# Mutating a minibinder against an IrrE N-terminal-like domain

The target was a bacterial IrrE N-terminal-like domain-containing protein, of which the sequence shown may be a single domain. The site lay in its C-terminal half, across several helices and their adjoining loops.

Target sequence: MTSTTPYDYDPERHAASLGIRIVEAQPPAGTLALWDEQTRTILTAPGLLWRQRRCVIAHELAHAINGDSHSPMDDVASTKRERRADILAAGWLLQPHAVKTALAVAPDSLPAAAAELEVTERILSAWLWEHSKRGGLDS

Starting binder, a 79-residue minibinder: NSKEDKKLLKKAVKILKEIAKENGAEDDEKLKKFIEKFENLDDDFDLEKFLEAIKSNDHEFFWVAFFILEAIIERKRKR

Computed backbone of the complex, before any changes:
């Protein structure tokens, strides 16, 4: 099959398929979203840009799928969990052809390319660092 | 045109540095040495020979660098 099909990942549909609720409510200070394992609920801050909302929901879904706990951990372990979540979410949100197109449109501005893709710079950066290698290997 | 090809590489290096910063790799010695290959180009620079040399000698950052360069080069050829 060689027909072009629009890539159509929707974090809210993904959450629904896993039985996860999304509720708009201010998470603890300094965060835009939070995965609450006990209630199987993702909290999202009010007033997020569309691209922020897409990314934070996907990121919290990655925590849910990875089985990440809310237990306090040292900075290294927390950083690794956050990076794993970013990498997984980026793989759902982005496809190689779309990323190539966005970079061609905005070849010297990572924020502009991220805006073209309707994701955050953080997610696009994680994708480029980890997923571009797989795209080259799968050719 | 060597000058235009060097401009393309500078754009790619800028993005690669931003990606490395976001991923906590800004101080990685292997990355620094890889980036230096892009920044020390002579006047008779040949982009295709340079890319092949990078492909042959340093695979750690090859796919990231080539993914960025491929997108930028494709835009240049279409304009």
């Amino acid at each position: 099959m060689t027909s072009t099909t629009p890539y159509d990942y929707d974090p809210e549909r993904h959450a629904a398929s896993l039985g996860i609720r999304i509720v708009e409510a201010q998470p603890p200070a300094g965060t835009l979203a939070l995965w609450d394992e006990q209630t199987r609920t993702i909290l999202t801050a009010p007033g997020l840009l569309w691209r922020q909302r897409r990314c934070v929901i996907a990121h919290e879904l990655a925590h849910a799928i990875n089985g990440d706990s809310h237990s306090p951990m040292d900075d290294v372990a927390s950083t690794k969990r956050e990076r794993r979540a970013d990498i997984l979410a980026a793989g759902w949100l982005l496809q190689p052809h779309a990323v190539k197109t966005a970079l061609a449109v905005a070849p010297d501005s990572l924020p502009a390319a991220a805006a073209e893709l309707e994701v955050t710079e953080r997610i696009l950066s994680a994708w480029l660092w980890e997923h571009s290698k797989r795209g080259g290997l799968d050719s | 045109n060597s000058k235009e090809d060097k401009k393309l590489l500078k754009k790619a290096v800028k993005i690669l540095k931003e990606i490395a910063k976001e991923n906590g790799a800004e101080d990685d010695e292997k990355l620094k040495k890889f980036i230096e290959k892009f920044e020390n180009l002579d006047d008779d620079f040949d982009l295709e020979k340079f890319l092949e040399a990078i492909k042959s000698n340093d695979h750690e950052f090859f796919w990231v660098a080539f993914f960025i360069l491929e997108a930028i080069i494709e835009r240049k050829r279409k304009r």

The starting binder met the target with helix 1, the loop after it and helix 4. All structures and binding outcomes were computed, and none was measured. Each design was made from the best one so far, called the baseline, and compared with it.

1. Engagement of the target by the E70W variant was predicted to wane. In the baseline, E70 on binder helix 4 formed a salt bridge with target K100. Tryptophan removed the negative charge and put a bulky ring in its place, so loss of that pairing was a plausible cause. The variant could not be placed on the target with confidence, which left the explanation tentative. The baseline was retained.

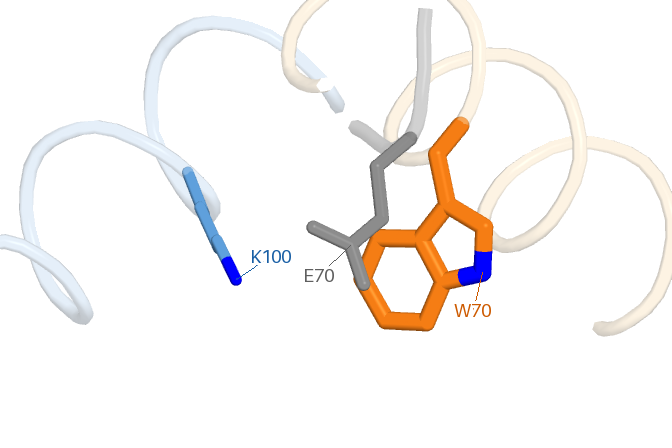
E70W is overlaid on the baseline pose near target K100, with the old side chain in gray, the new one in orange and target residues in blue. Dashes in these pictures mark polar contacts in a single prediction; the text follows the consensus of the predictions, so the two can differ.

2. Together, I15K, I19Y and N23D were likely detrimental to binding, according to the prediction. All three lay on binder helix 1. I15 had packed against target P107 and D108, I19 had rested on L110, L128 and W129, and N23 had hydrogen-bonded to R83 and S125. The mutations added two charges and a larger ring to this face, any of which could have disturbed the fit. No reliable binding geometry emerged to distinguish them, and none was kept.

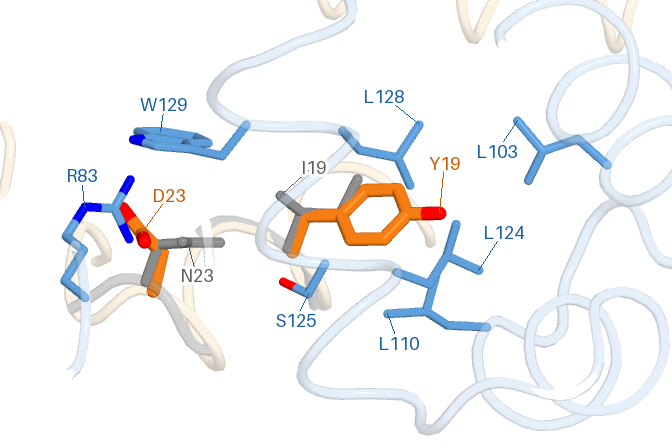
N23D and I19Y are overlaid on the baseline pose among target R83, L110, S125, L128 and W129.

3. As a result of L16V, N23S and F67L, predicted affinity decreased. Binder L16 had made no consistent contact with the target, whereas N23 had supplied hydrogen bonds. F67, on helix 4, had nestled among target V99, K100, L103, W127, L128 and S132, a largely nonpolar pocket well suited to an aromatic ring. Serine might have fallen short of the old partners, and leucine might have underfilled the pocket. With the pose uncertain and three residues changed, neither idea could be confirmed. The baseline stood.

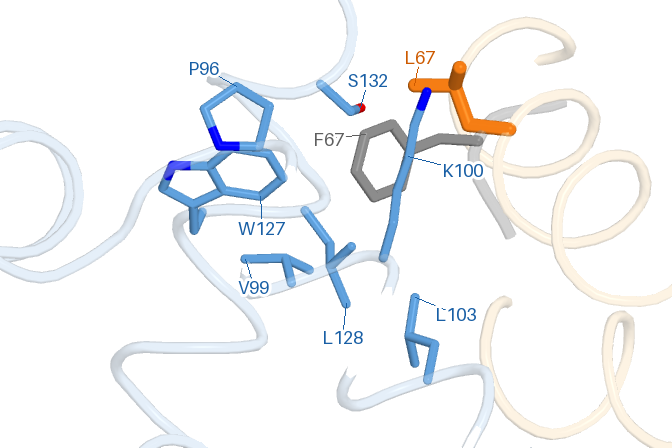
F67L is overlaid on the baseline pose beside target V99, K100, L103, W127 and L128.

4. Introduced into the binder, A25M gave a predicted affinity that was essentially conserved. Alanine in the loop after helix 1 had touched target W129, and methionine did the same without finding another partner. Elsewhere, binder I15 picked up contacts with target S109 and L110. The loop evidently had room for a longer side chain, but extra nonpolar bulk brought no clear benefit, and the mutation was not adopted.

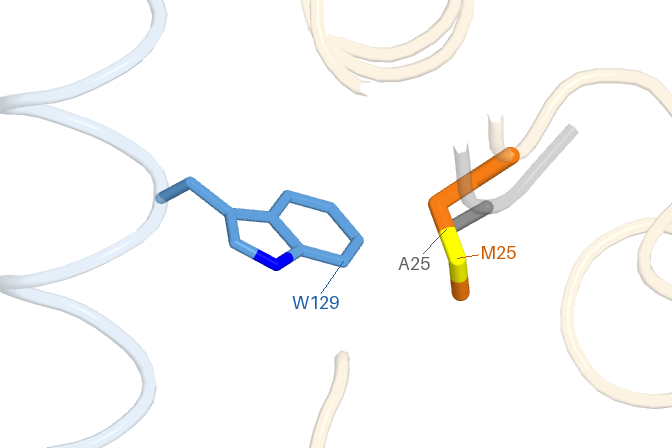
A25M is shown next to target W129.

5. Following K14N and A71W, the modelled complex was less stable. K14 on binder helix 1 had donated a hydrogen bond to the backbone of target D108, which the shorter asparagine might not have reached. A71 on helix 4 had lain against target K100 and L103, where tryptophan may have been too large. Either could have contributed, and the model gave no trustworthy arrangement of the two proteins. Both mutations were dropped.

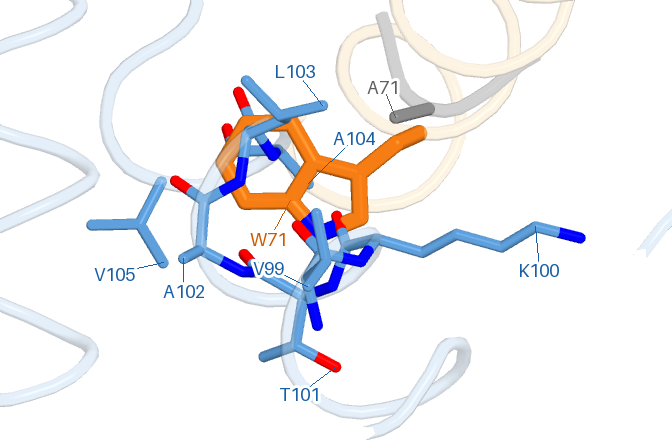
A71W is overlaid on the baseline pose near target K100, L103 and A104.

6. Swapped into the baseline, I19V, A25E and R75Y greatly boosted predicted binding. Binder E25 kept the contact with target W129 and added a salt bridge to R83. V19 still packed on target L110, L128 and W129 and also touched S125, although the backbone hydrogen bond to that serine was lost. On helix 4, Y75 lay against target A104 without the hydrogen bond that arginine had made to its backbone. The new charge pair was an attractive explanation, since methionine at position 25 had offered only packing, but the credit belonged to the group. This design became the baseline.

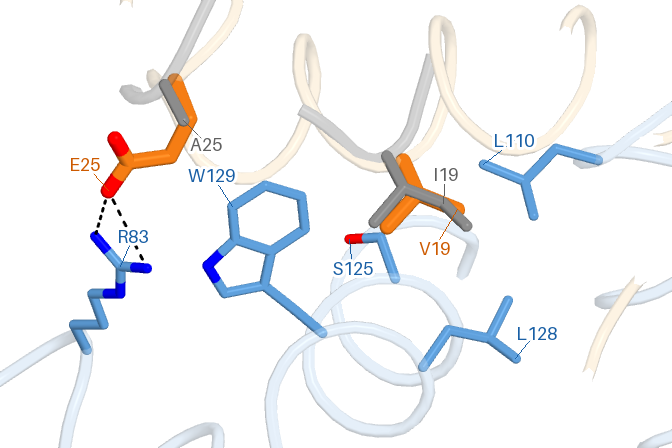
I19V and A25E are shown with target R83, L110, S125, L128 and W129.

7. Engagement of the target by the F67L, A71V and I72L variant was predicted to wane sharply. These helix 4 positions had formed a nonpolar strip, with F67 in its pocket, A71 against target K100 and L103, and I72 against P107. Every replacement was also nonpolar, which suggested that shape mattered as well as hydrophobicity. The binding mode was too uncertain to locate the fault, and the baseline was kept.

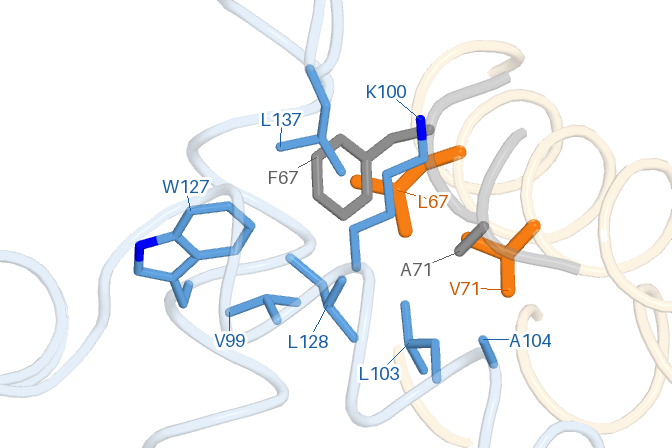
F67L and A71V are shown with target V99, K100, L103, A104, W127 and L128.

8. In the prediction, the pair V19W and E25L was likely detrimental to binding. Binder L25 still touched target W129 but lost both the packing and the salt bridge with R83. W19 contacted target S125, L128 and W129 and hydrogen-bonded to the S125 backbone, yet no longer met L110. Contacts shifted along helix 1, and binder N23 lost its own bond to the S125 backbone. The large ring may have displaced the helix while leucine gave up a useful charge pair. Neither mutation was carried forward.

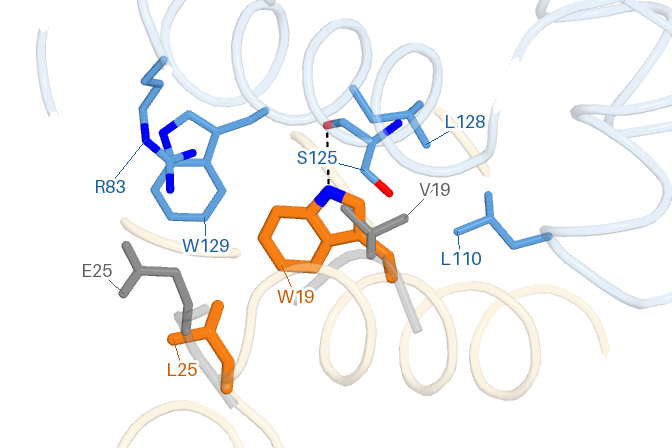
V19W and E25L are shown with target R83, L110, S125, L128 and W129.

9. As a result of F67I alone, predicted affinity decreased steeply. This design isolated the binder residue that had occupied the pocket lined by target V99, L103, W127 and L128. Isoleucine is hydrophobic, but it is smaller, branches close to the backbone and has no flat face. It probably could not reproduce the packing of the ring, although its own placement remained in doubt. F67 stayed.

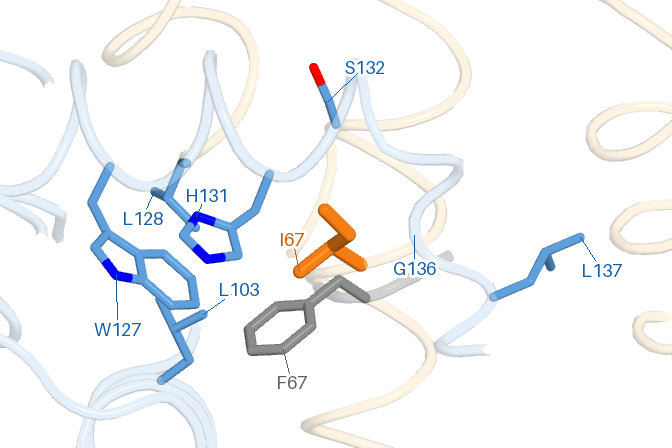
F67I is shown near target L103, W127, L128 and S132.

10. Introduced together into helix 4, E60L and F67Y gave a predicted affinity that was severely compromised. Binder E60 had only grazed target K133, and L60 now packed on W129. Y67 retained target K100, W127 and S132 but lost V99, L103 and L128, the aliphatic lining of the pocket. The salt bridge from binder E25 to target R83 also disappeared. The tyrosine hydroxyl may have kept the ring from seating among nonpolar side chains, though a contribution from E60L could not be excluded. The baseline was unchanged.

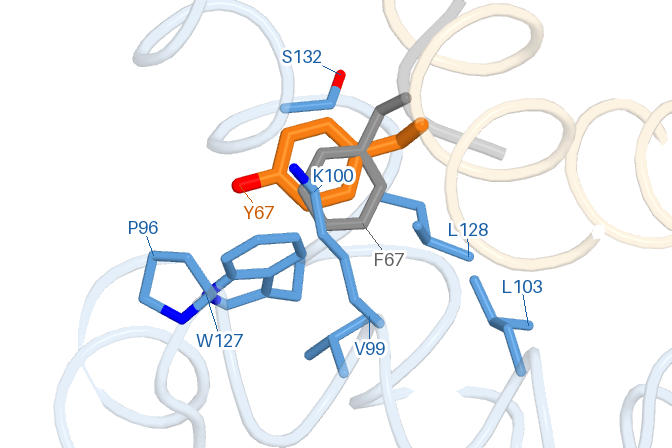
F67Y is shown among target V99, K100, L103, W127, L128 and S132.

11. Following N23M, the modelled complex was more stable. Near the end of binder helix 1, asparagine had hydrogen-bonded to the backbone of target S125 and touched W129. Methionine packed against R83, S125, A126 and W129, while its backbone formed a hydrogen bond with R83. Binder V19 and A20 lost contact with W129, but the broader packing apparently outweighed the losses. A long, flexible, nonpolar side chain seemed to suit this position, where the short polar aspartate and serine had appeared only in poorer, multiply mutated designs. N23M joined the baseline.

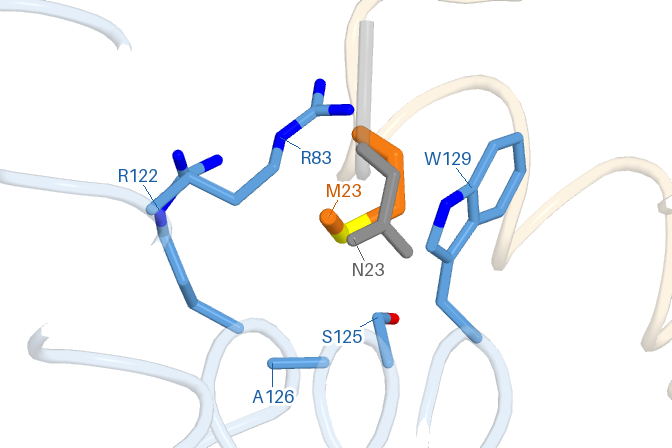
N23M is shown with target R83, S125, A126 and W129.

12. Swapped into the baseline, V19F, E70S and E74S greatly impaired predicted binding. Binder V19 had packed on target L110 and S125. On helix 4, E70 and E74 had only brushed target G136 and K100, respectively. Phenylalanine may have crowded helix 1, consistent with the earlier designs carrying tyrosine or tryptophan there, and the serines removed negative charge near K100. No dependable pose was available to separate these effects, and the design was set aside.

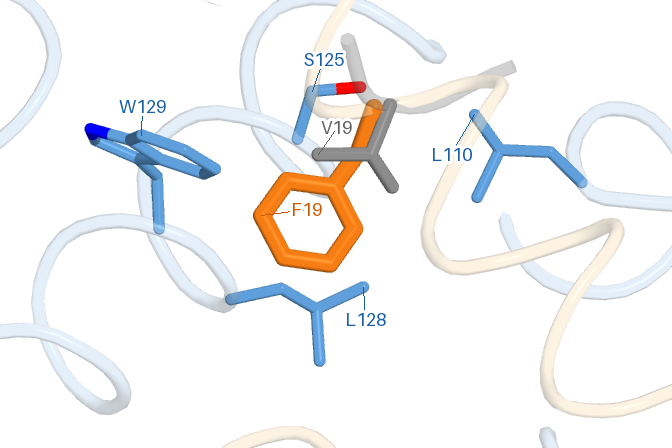
V19F is shown with target L110, S125, L128 and W129.

13. Engagement of the target by the I68A and E74D variant was predicted to persist about unchanged. Both helix 4 residues were marginal to the interface before and after mutation, position 68 near target L103 and position 74 near K100. Binder V19 regained contact with target W129. Shortening side chains that made so little contact apparently cost little, and the baseline was retained.

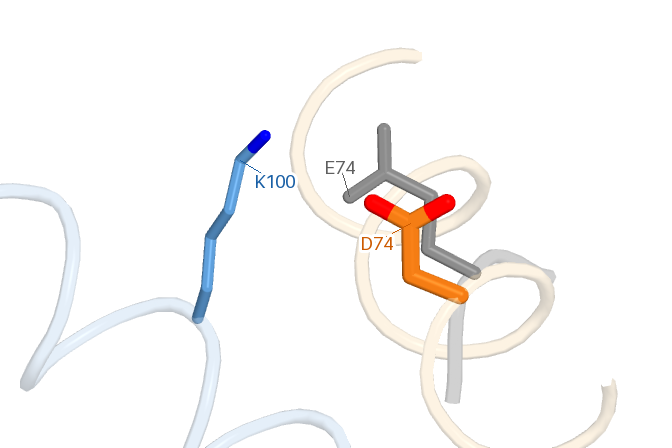
E74D is shown beside target K100.

14. Relative to the baseline, F67M was likely detrimental to modelled binding. Phenylalanine had spanned the target pocket and also reached G135 and G136, whereas methionine packed only on W127. Binder V64 gained a contact with target S132, which evidently did not compensate. The side chain that had helped at position 23 thus seemed a poor substitute where a broad, rigid ring fitted. F67 was kept.

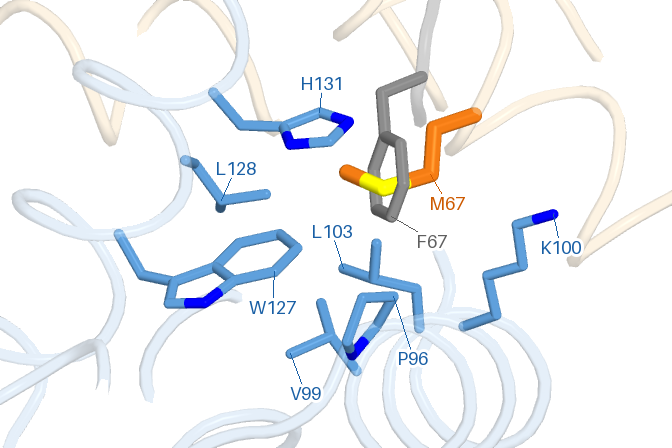
F67M is shown among target V99, K100, L103, W127 and L128.

15. As a result of E60P and W63N, predicted affinity increased. At the start of binder helix 4, E60 had scarcely reached target W129, and P60 packed against it. Proline is well tolerated in the first turn of a helix, and its ring can lie against an aromatic face. W63 had packed on target K133 and L137, whereas N63 only skimmed S132 and K133, so the contacts did not explain any benefit there. Leucine at position 60 had also reached W129 in a much poorer design, so that contact was no guarantee. Both mutations entered the baseline, their separate effects unknown.

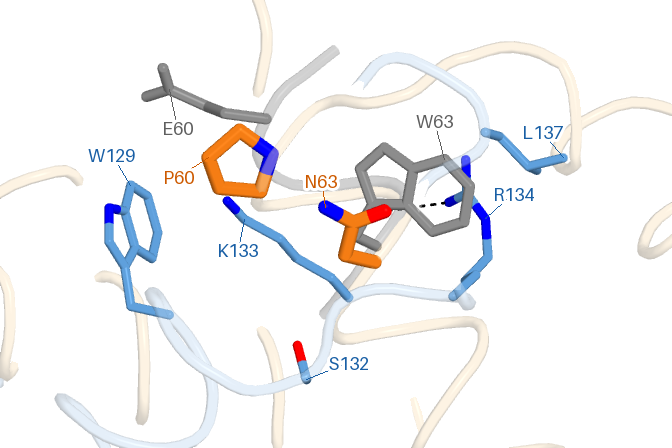
W63N and E60P are shown with target W129, S132, K133 and L137.

16. Introduced into the binder, I54L and E74D gave a predicted affinity that was roughly conserved. Position 54, on helix 3, made no lasting target contact with either side chain. E74 now formed a salt bridge with target K100, and aspartate preserved it, suggesting that either acid could serve. Binder D58 gained a contact with target K133, without evident benefit. The baseline stood.

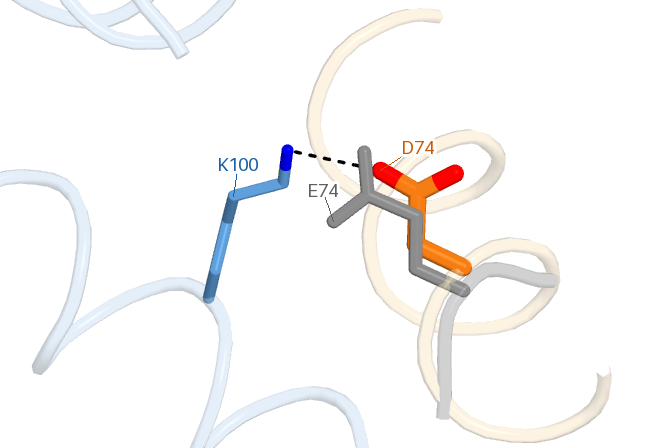
E74D is shown with target K100.

The best design overall was design 15, which carried I19V, N23M, A25E, E60P, W63N and R75Y. It was predicted to bind far better than the starting binder, and its interface was modelled with confidence.

Final sequence: NSKEDKKLLKKAVKILKEVAKEMGEEDDEKLKKFIEKFENLDDDFDLEKFLEAIKSNDHPFFNVAFFILEAIIEYKRKR

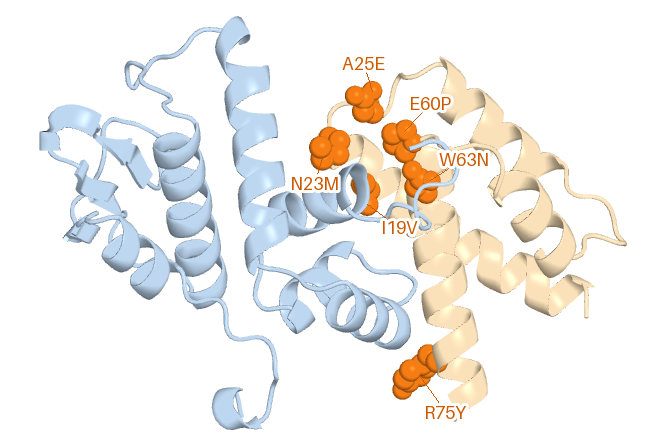
The whole final complex is shown with the target in pale blue, the binder in pale orange and side chains that differ from the start as orange spheres.

The predictions favored a binder that held two neighboring patches on this target. At the pocket formed by target V99, L103, W127 and L128, they favored phenylalanine at binder position 67. Isoleucine and methionine each fared worse on their own, as did every combination containing leucine or tyrosine. Beside the pocket, the best design kept a small alanine at 71 and acids at 70 and 74 paired with target K100.

Around target R83 and W129, the predictions favored methionine at binder position 23. Glutamate at 25, paired with R83, and proline at 60, against W129, were also favored, though each only as part of a group. A compact aliphatic residue at 19 lay against target L110 and S125, while binder K14, I15, I72 and Y75 covered the target stretch from A104 to D108. The changes to avoid, as far as these models showed, were replacing F67, putting tryptophan at 70 and, less certainly, placing aromatic rings at 19 or enlarging the residue at 71.